The target was a bacterial DUF433 domain-containing protein.

Target sequence: MLAQLDRITVNPNVCLGQPTIRGMRITVGFVLKLLASNLSVQEVLAAYPELEDEDIRQALNYAAWTVSDKIVSIPSA

Starting nanobody sequence: QLQLVETGGGLVKPGGSLRLSCVVSGFSVGFLAMAWVRQAPGKELEWVSTIMPIIDYSYYEDSVRGRFTISTDNAKNTLYLQMSSLKPEDTAVYYCARDNLSKYPDPENFGPWGQGTQVTVSS

Backbone model:
């Protein structure tokens, strides 16, 4: 549920209004790119000790919710 | 475990150029947010620039925008700062550090740090 994503922040003055973690300059997209680059959650948390397990869980849930409501074209390489 | 070593400082005349290097070990620079920070004599630490290689994003303090370029070479695990059009007010010890990506770049909360390299811009 979106009401359970209290760690996801949207501020037009931070990261161009992209969804961020707890007002930091860490976007949901940044977290997802780290994981997609084959880092484990543990490795992400080691590289960014400012993050917590729940931040990662909420970033993933936010992304899952976002793509469920959209039809998007996959860009050409 | 993350270790940072800066090199490339020196004495240059106004309008000159230098390239600083920061060799990173202990973690891939490609997954980090890396920053250059400087401290002029008798002044506080000043954030200069941050790069986030994974998202191909870099940004700069206003006074250096257009003159300095931050970059990485992931194969050498090295961070660079290319400085051009140098001015006497750029004189400082330059450090590389991990940017913690808090709401604002606050150098006092960055870390770990390198040992610094001196840049002196003087006629």
């Amino acid at each position: 549920m979106l009401a359970q994503l209290d760690r996801i922040t949207v501020n037009p003055n931070v990261c161009l209004g992209q969804p961020t973690i707890r007002g930091m300059r860490i976007t949901v997209g940044f977290v997802l790119k780290l994981l997609a680059s084959n880092l484990s959650v543990q490795e992400v948390l080691a590289a960014y000790p400012e993050l917590e397990d729940e931040d990662i869980r909420q970033a993933l849930n936010y992304a899952a919710w976002t793509v469920s409501d959209k039809i998007v074209s996959i860009p050409s390489a | 475990q993350l270790q940072l070593v800066e090199t490339g400082g020196g004495l240059v005349k106004p309008g000159g150029s230098l390239r600083l290097s920061c060799v990173v070990s202990g973690f891939s620079v490609g997954f980090l947010a890396m920053a250059w920070v400087r401290q002029a004599p008798g002044k506080e630490l000043e954030w200069v620039s941050t790069i986030m290689p994974i998202i191909d994003y870099s940004y700069y303090e206003d006074s250096v925008r257009g003159r300095f370029t931050i970059s990485t070479d992931n194969a050498k695990n090295t961070l660079y700062l290319q400085m051009s059009s140098l001015k006497p007010e750029d004189t400082a010890v330059y450090y590389c550090a991990r940017d913690n990506l808090s709401k604002y770049p606050d150098p006092e909360n960055f870390g770990p740090w390198g040992q610094g390299t001196q840049v002196t811009v003087s006629s």

All structures and outcomes reported here were computed predictions, and none was measured.

The first trial, N100S+K103A, outperformed the starting design in silico and became the template. In the binder's CDR3, Ser100 lay against target Glu50 as the asparagine had, while Ala103, like the lysine, only grazed the target loop at Gly23, Met24 and Arg25. Elsewhere, binder Leu32 gained contact with target Ala47, and binder Arg98 with target Pro49. The smaller side chains may have let the loops settle more closely.

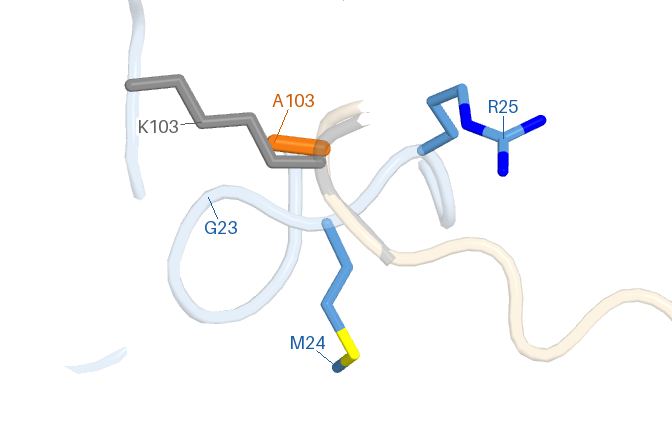
K103A is shown beside target Gly23, Met24 and Arg25, with the old side chain in gray, the new one in orange and target residues in blue. The close-ups each come from a single predicted structure, whose polar contacts are dashed; the description keeps to bonds found in a majority of the models.

With F31Q+D99Y, predicted affinity was far lower than the template's. Phe31 in CDR1 had rested on target Leu34, Ser37 and Leu39, and Asp99 in CDR3 had formed a salt bridge with target Arg25. The variant could not be placed reliably, possibly because glutamine suited the largely nonpolar patch poorly and tyrosine lacked the charge to pair with arginine.

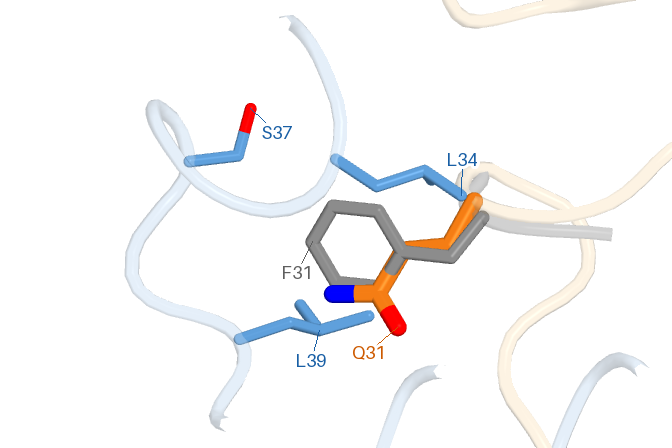
F31Q is overlaid on the template's pose near target Leu34, Ser37 and Leu39.

F27R+F31G+L32P+D99S was strongly disfavored by the calculation. In the template, binder Phe27 and Leu32 had both touched target Ala47, while binder Phe31 covered the patch around target Leu34. The mutations replaced all three hydrophobic CDR1 side chains and removed the acidic partner of target Arg25. No dependable pose emerged, and any of these losses could have been responsible.

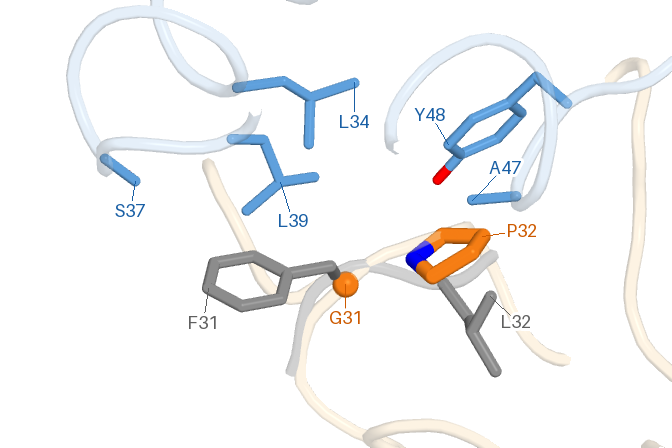
F31G and L32P are superimposed on the template's pose, with target Leu34, Leu39, Ala47 and Tyr48.

The next trial, F27R+L101T, underperformed by a wide margin in silico. Binder Leu101 had made a backbone-to-backbone hydrogen bond with target Arg25 and nestled against Arg25, Ile26 and Phe30. Threonine offered less nonpolar surface there, and arginine put a charge where binder Phe27 had met target Ala47. Either might explain why the binding mode became uncertain.

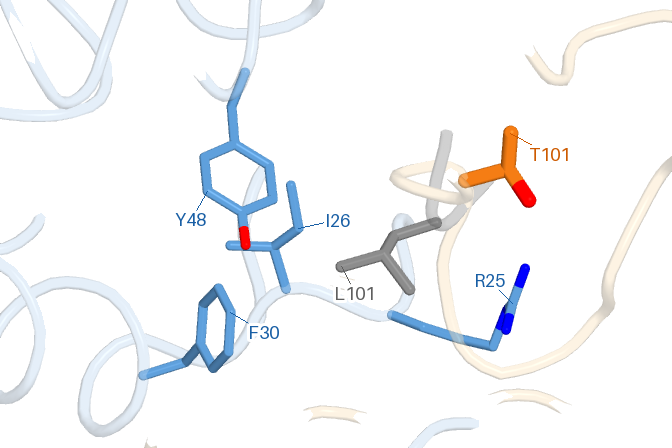
L101T is laid onto the template's pose among target Arg25, Ile26, Phe30 and Tyr48.

I54Q+D99Q proved far inferior by the score. Ile54 in CDR2 had leaned on a target helix at Phe30, Lys33 and Leu34, and binder Asp99 had paired with target Arg25. Glutamine made the first site polar and the second neutral, and no credible complex was predicted. This recurring result on replacing Asp99 suggested that its salt bridge mattered, although it was never mutated alone.

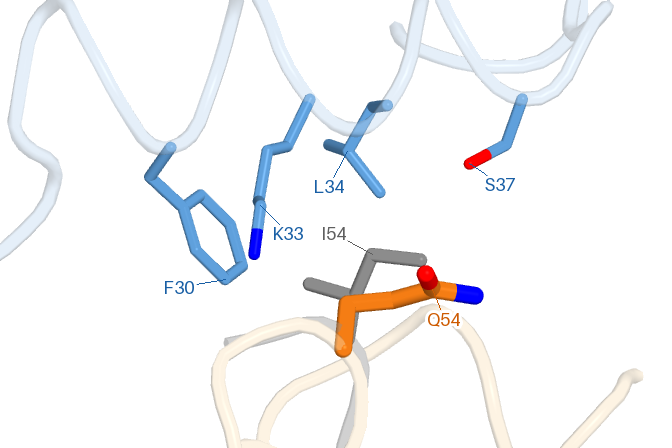
I54Q appears on the template's pose next to target Phe30, Lys33 and Leu34.

Under I54F+Y59Q+L101F+Y104M, the modelled interface deteriorated sharply. Binder Phe54 kept target Phe30 but lost Lys33 and Leu34. Binder Phe101 retained its backbone bond and its contact with target Ile26, but its ring lay against Tyr48 instead of Arg25 and Phe30. Gln59 of the binder preserved a hydrogen bond to target Arg25, whereas Met104 lost one. CDR1 also gave up contacts, so the larger rings may have disturbed the overall seating.

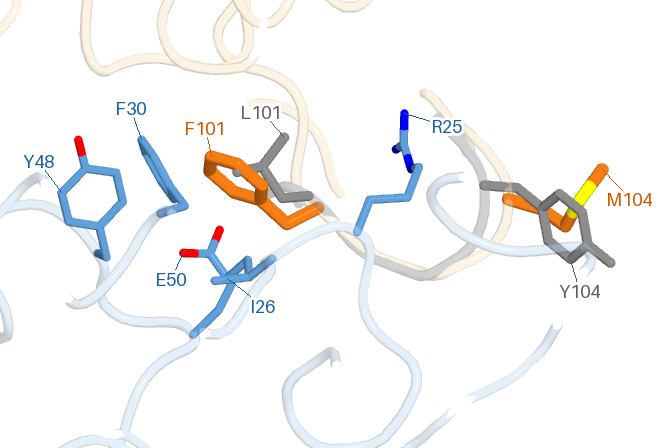
L101F and Y104M are drawn with target Arg25, Ile26, Phe30 and Tyr48.

I55P+Y59D+S100G+L101T lowered the predicted affinity. In CDR2, Pro55 lost the isoleucine's contact with target Phe30, and Asp59 lost the tyrosine's hydrogen bond to target Arg25. In CDR3, Gly100 scarcely reached target Glu50, although Thr101 hydrogen-bonded to it and kept the backbone bond to Arg25. New contacts, including binder Pro53 on target Phe30, apparently did not offset the losses.

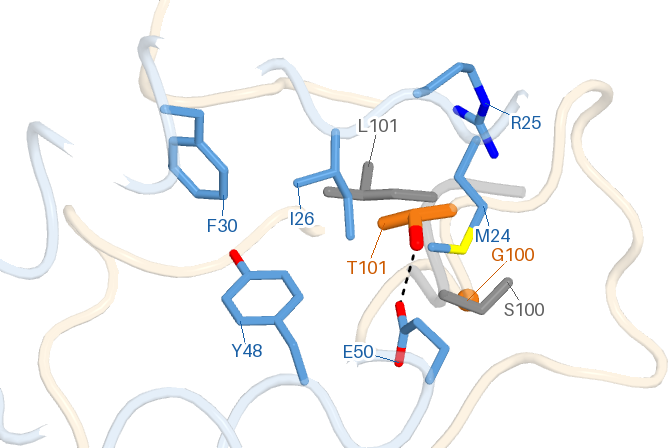
L101T and S100G are shown near target Arg25, Ile26, Tyr48 and Glu50.

M34I+I54L+Y104K+E108R was superior by the score, and all four mutations were carried forward. Binder Leu54 touched target Phe30, Lys33 and Leu34 just as isoleucine had, while binder positions 34 and 108 made no lasting contact before or after. Binder Lys104 lost the tyrosine's backbone hydrogen bond to target Arg25, but Tyr59 gained packing on that arginine, and binder Leu101 shifted from target Phe30 to Tyr48. These exchanges did not clearly explain the gain.

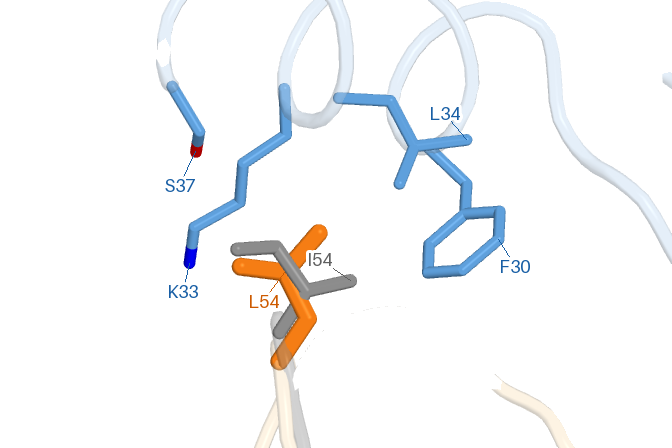
I54L is seen against target Phe30, Lys33, Leu34 and Ser37.

A33V+Y59E+S100D+S102I greatly underperformed the new template in silico. Binder Tyr59 and Ser102 had hydrogen-bonded to target Arg25, binder Ser100 had touched target Glu50, and binder Ala33 had brushed target Tyr48. Aspartate beside Glu50 could have caused repulsion, and the branched valine and isoleucine could have crowded the interface, but there was no trustworthy pose against which to check either idea.

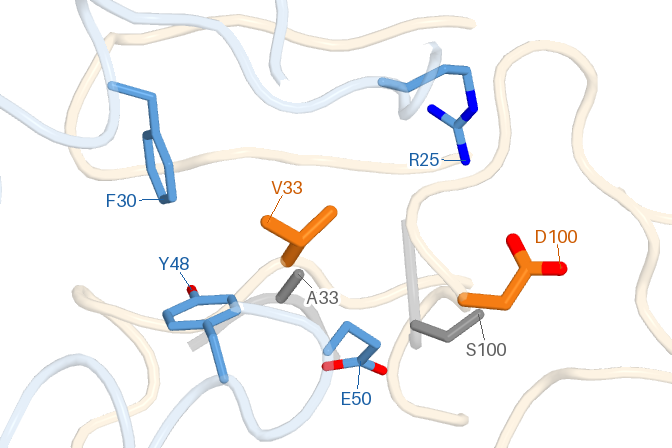
A33V and S100D are overlaid on the template's pose with target Arg25, Phe30, Tyr48 and Glu50.

L54I+A103P was disfavored by the calculation. Binder Ile54 still met target Phe30, Lys33 and Leu34, and binder Pro103 stayed at the fringe of the target's Gly23 to Arg25 loop, so the contacts offered no explanation. Leucine may have fitted the helix better, or proline may have constrained CDR3 unfavorably.

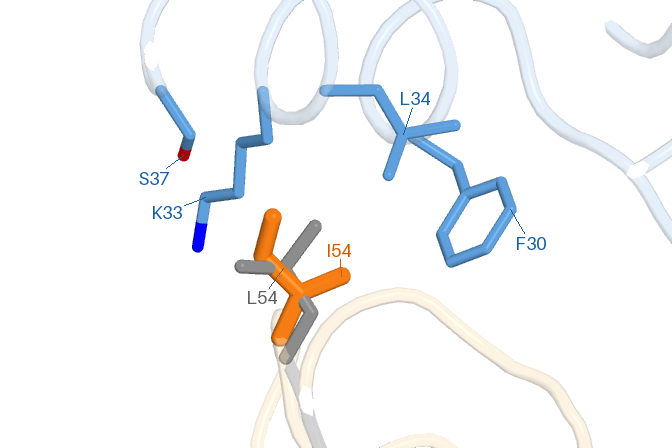
L54I is shown facing target Phe30, Lys33, Leu34 and Ser37.

With G30L+Y57T the modelled interface improved, and this variant became the template. Neither position 30 in CDR1 nor position 57 in CDR2 made steady contact with the target, before or after mutation. Binder Phe27 gained contact with target Glu43, while binder Tyr59 lost both its hydrogen bond and its packing with target Arg25. The benefit was presumably indirect, perhaps through loop conformation.

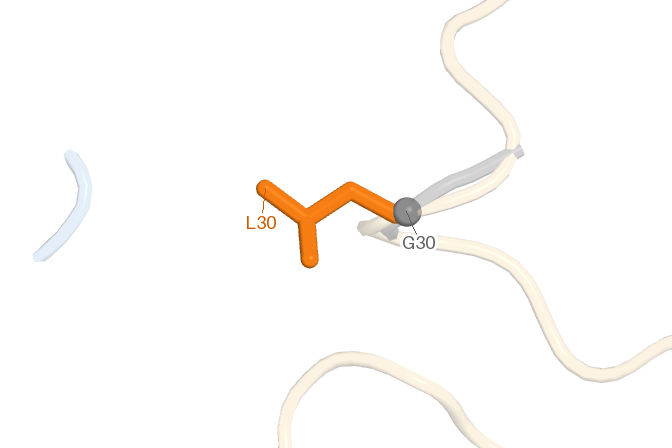
G30L is shown with no target residue near enough to be drawn.

For F31D+A103M, predicted affinity was lower. Binder Asp31 hydrogen-bonded to target Ser37 and kept its contacts with Leu39 and Tyr48, but no longer covered Leu34. Its neighbors changed too, with Phe27 trading target Leu39 and Glu43 for Ala46, and Leu32 leaving target Ala47. Binder Met103 reached target Val14, which seemingly could not compensate for the reduced nonpolar packing of CDR1.

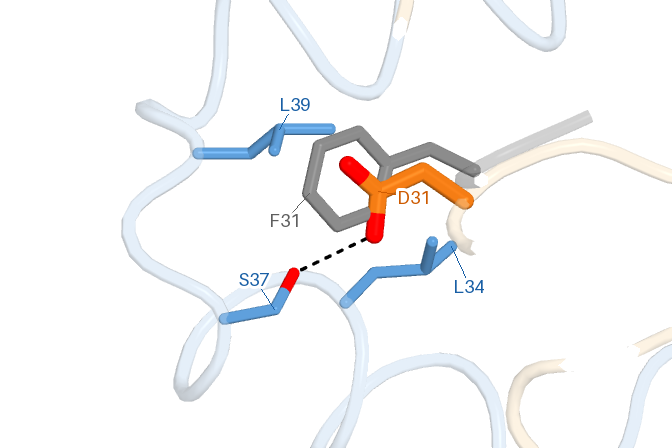
F31D is drawn beside target Leu34, Ser37 and Leu39.

F27M+F31I+L54R+S102G was markedly inferior by the score. The nanobody adopted a different pose, in which its Arg54 left the Phe30 helix face for a salt bridge with target Glu43. Binder Ile31 moved to target Glu43 and Ala47, where Phe27 had been, and Met27 made only glancing contact. Binder Gly102 hydrogen-bonded to target Lys33 rather than Arg25. Removing the aromatic rings and charging a hydrophobic site probably undermined the original arrangement.

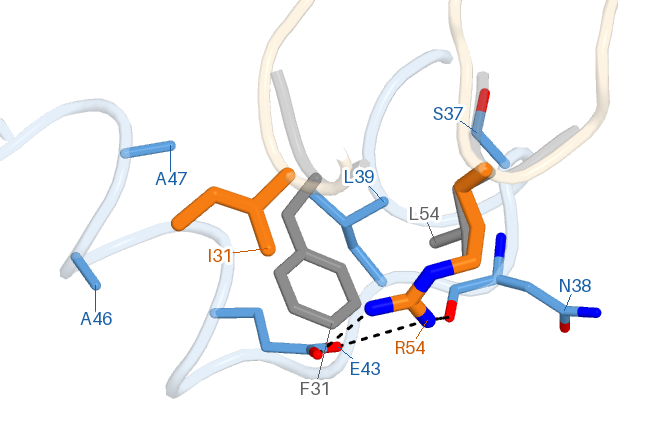
F31I and L54R are shown near target Asn38, Leu39, Glu43 and Ala47, with the template laid onto the new pose.

F31L+S102K underperformed the template in silico. Binder Leu31 retained target Leu34, Leu39 and the backbone hydrogen bond to Tyr48 but lost Ser37, while binder Lys102 kept the backbone hydrogen bond to target Arg25. As with aspartate at position 31, binder Phe27 and Leu32 lost contacts. This suggested that the phenylalanine ring supported the surrounding loop in a way that hydrophobicity alone did not.

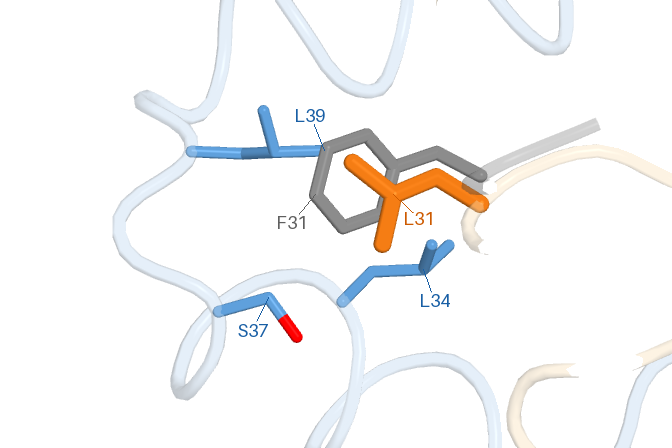
F31L appears alongside target Leu34, Ser37 and Leu39.

R98L+L101Y gave a much lower predicted affinity. Binder Arg98 had lain against target Pro49 and formed a salt bridge with Glu50, which leucine could not reproduce. Tyrosine may also have been too bulky for the space that binder Leu101 had filled among target Arg25, Ile26 and Tyr48. The variant's placement remained unresolved.

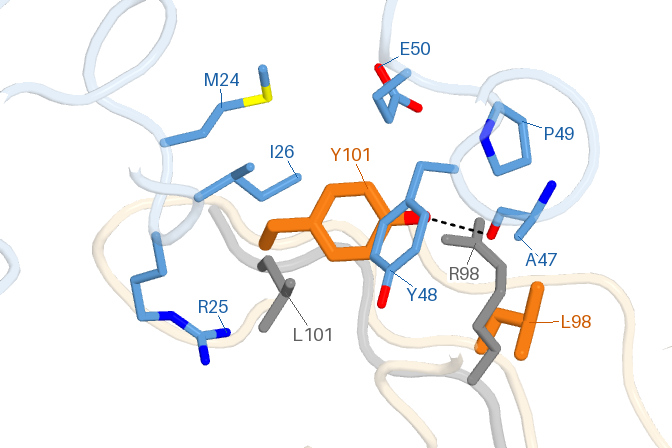
L101Y and R98L are superimposed on the template's pose near target Arg25, Ile26, Tyr48, Pro49 and Glu50.

After I55F+P105W, the modelled interface deteriorated. Both binder positions kept their partners, Phe55 on target Phe30 and Lys33, and Trp105 on target Arg25. Binder Leu54 added a backbone hydrogen bond to target Lys33, but CDR1 lost the contacts of Phe27 with target Glu43 and of Leu32 with target Ala47. The added bulk may have tilted the nanobody.

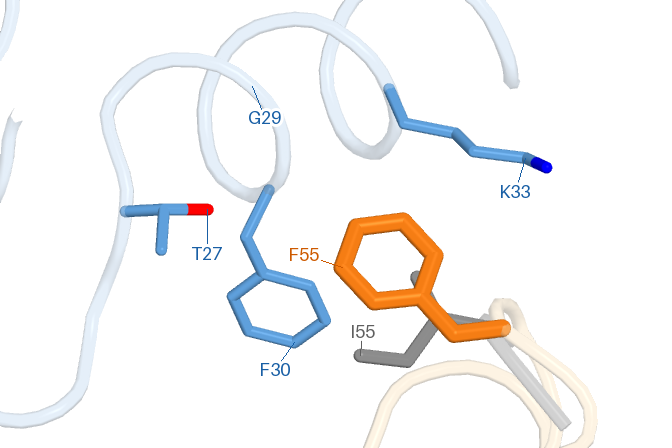
I55F is shown with target Thr27, Gly29, Phe30 and Lys33.

F31L+L54M+R98Y+L101E was heavily disfavored by the calculation, which yielded no reliable pose. Binder positions 31 and 54, which had shared target Leu34, remained hydrophobic. In CDR3, however, Tyr98 removed the positive partner of target Glu50, and Glu101 introduced a negative charge where leucine had packed against target Ile26 and Tyr48. These charge changes were plausible causes, though neither was tested separately.

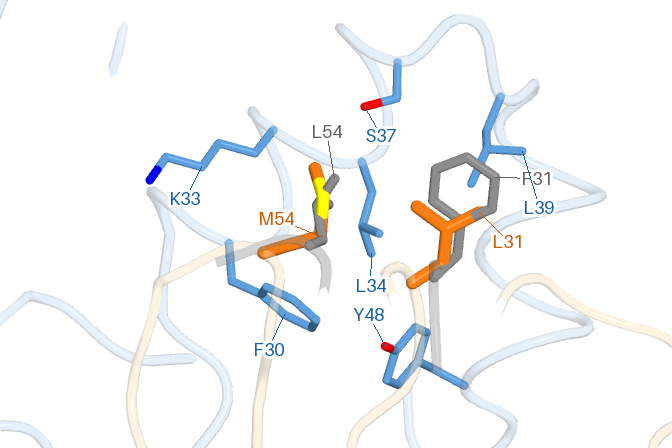
L54M and F31L are laid onto the template's pose with target Phe30, Lys33, Leu34 and Leu39.

The best design overall was the template produced by G30L+Y57T, which carried G30L+M34I+I54L+Y57T+N100S+K103A+Y104K+E108R. It far outperformed the starting nanobody in silico, and its interface was predicted with moderate confidence.

Final nanobody sequence: QLQLVETGGGLVKPGGSLRLSCVVSGFSVLFLAIAWVRQAPGKELEWVSTIMPLIDTSYYEDSVRGRFTISTDNAKNTLYLQMSSLKPEDTAVYYCARDSLSAKPDPRNFGPWGQGTQVTVSS

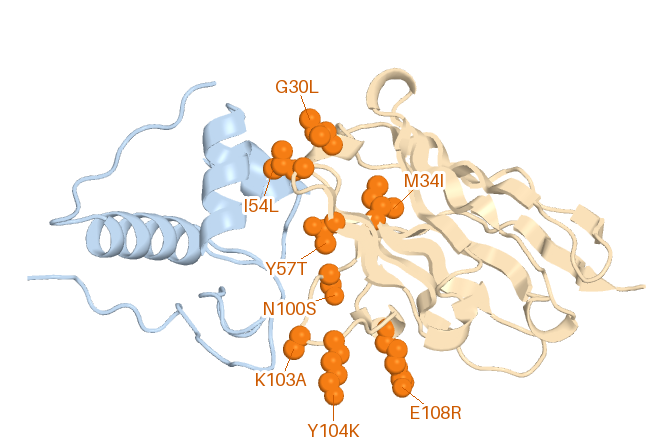
The whole final complex is shown with the target in pale blue, the binder in pale orange and the side chains that differ from the start as orange spheres.

Because mutations always came in groups, preferences at single positions remained inferences. The predictions favored hydrophobic CDR1 and CDR2 surfaces. In CDR1, this meant aromatic Phe27 on target Leu39, Glu43 and Ala47, aromatic Phe31 on target Leu34, Ser37 and Leu39, and Leu32 on target Ala47, with backbone hydrogen bonds from Phe31 and Ala33 to target Tyr48. In CDR2, it meant medium-sized Met52, Leu54 and Ile55 against the target helix bearing Phe30, Lys33 and Leu34.

In CDR3, the predictions favored complementary charges, with Arg98 opposite target Glu50 and Asp99 opposite target Arg25. Binder Leu101 fitted against target Ile26 and Tyr48 and, together with the small Ser102, made backbone hydrogen bonds to that same arginine, on which binder Pro105 also rested. The calculation disfavored combinations that removed either salt bridge, replaced either CDR1 phenylalanine, made Leu101 polar or aromatic, or put rings at positions 54 and 55. Predicted gains came from designs that preserved this core and changed it only conservatively or at its margins.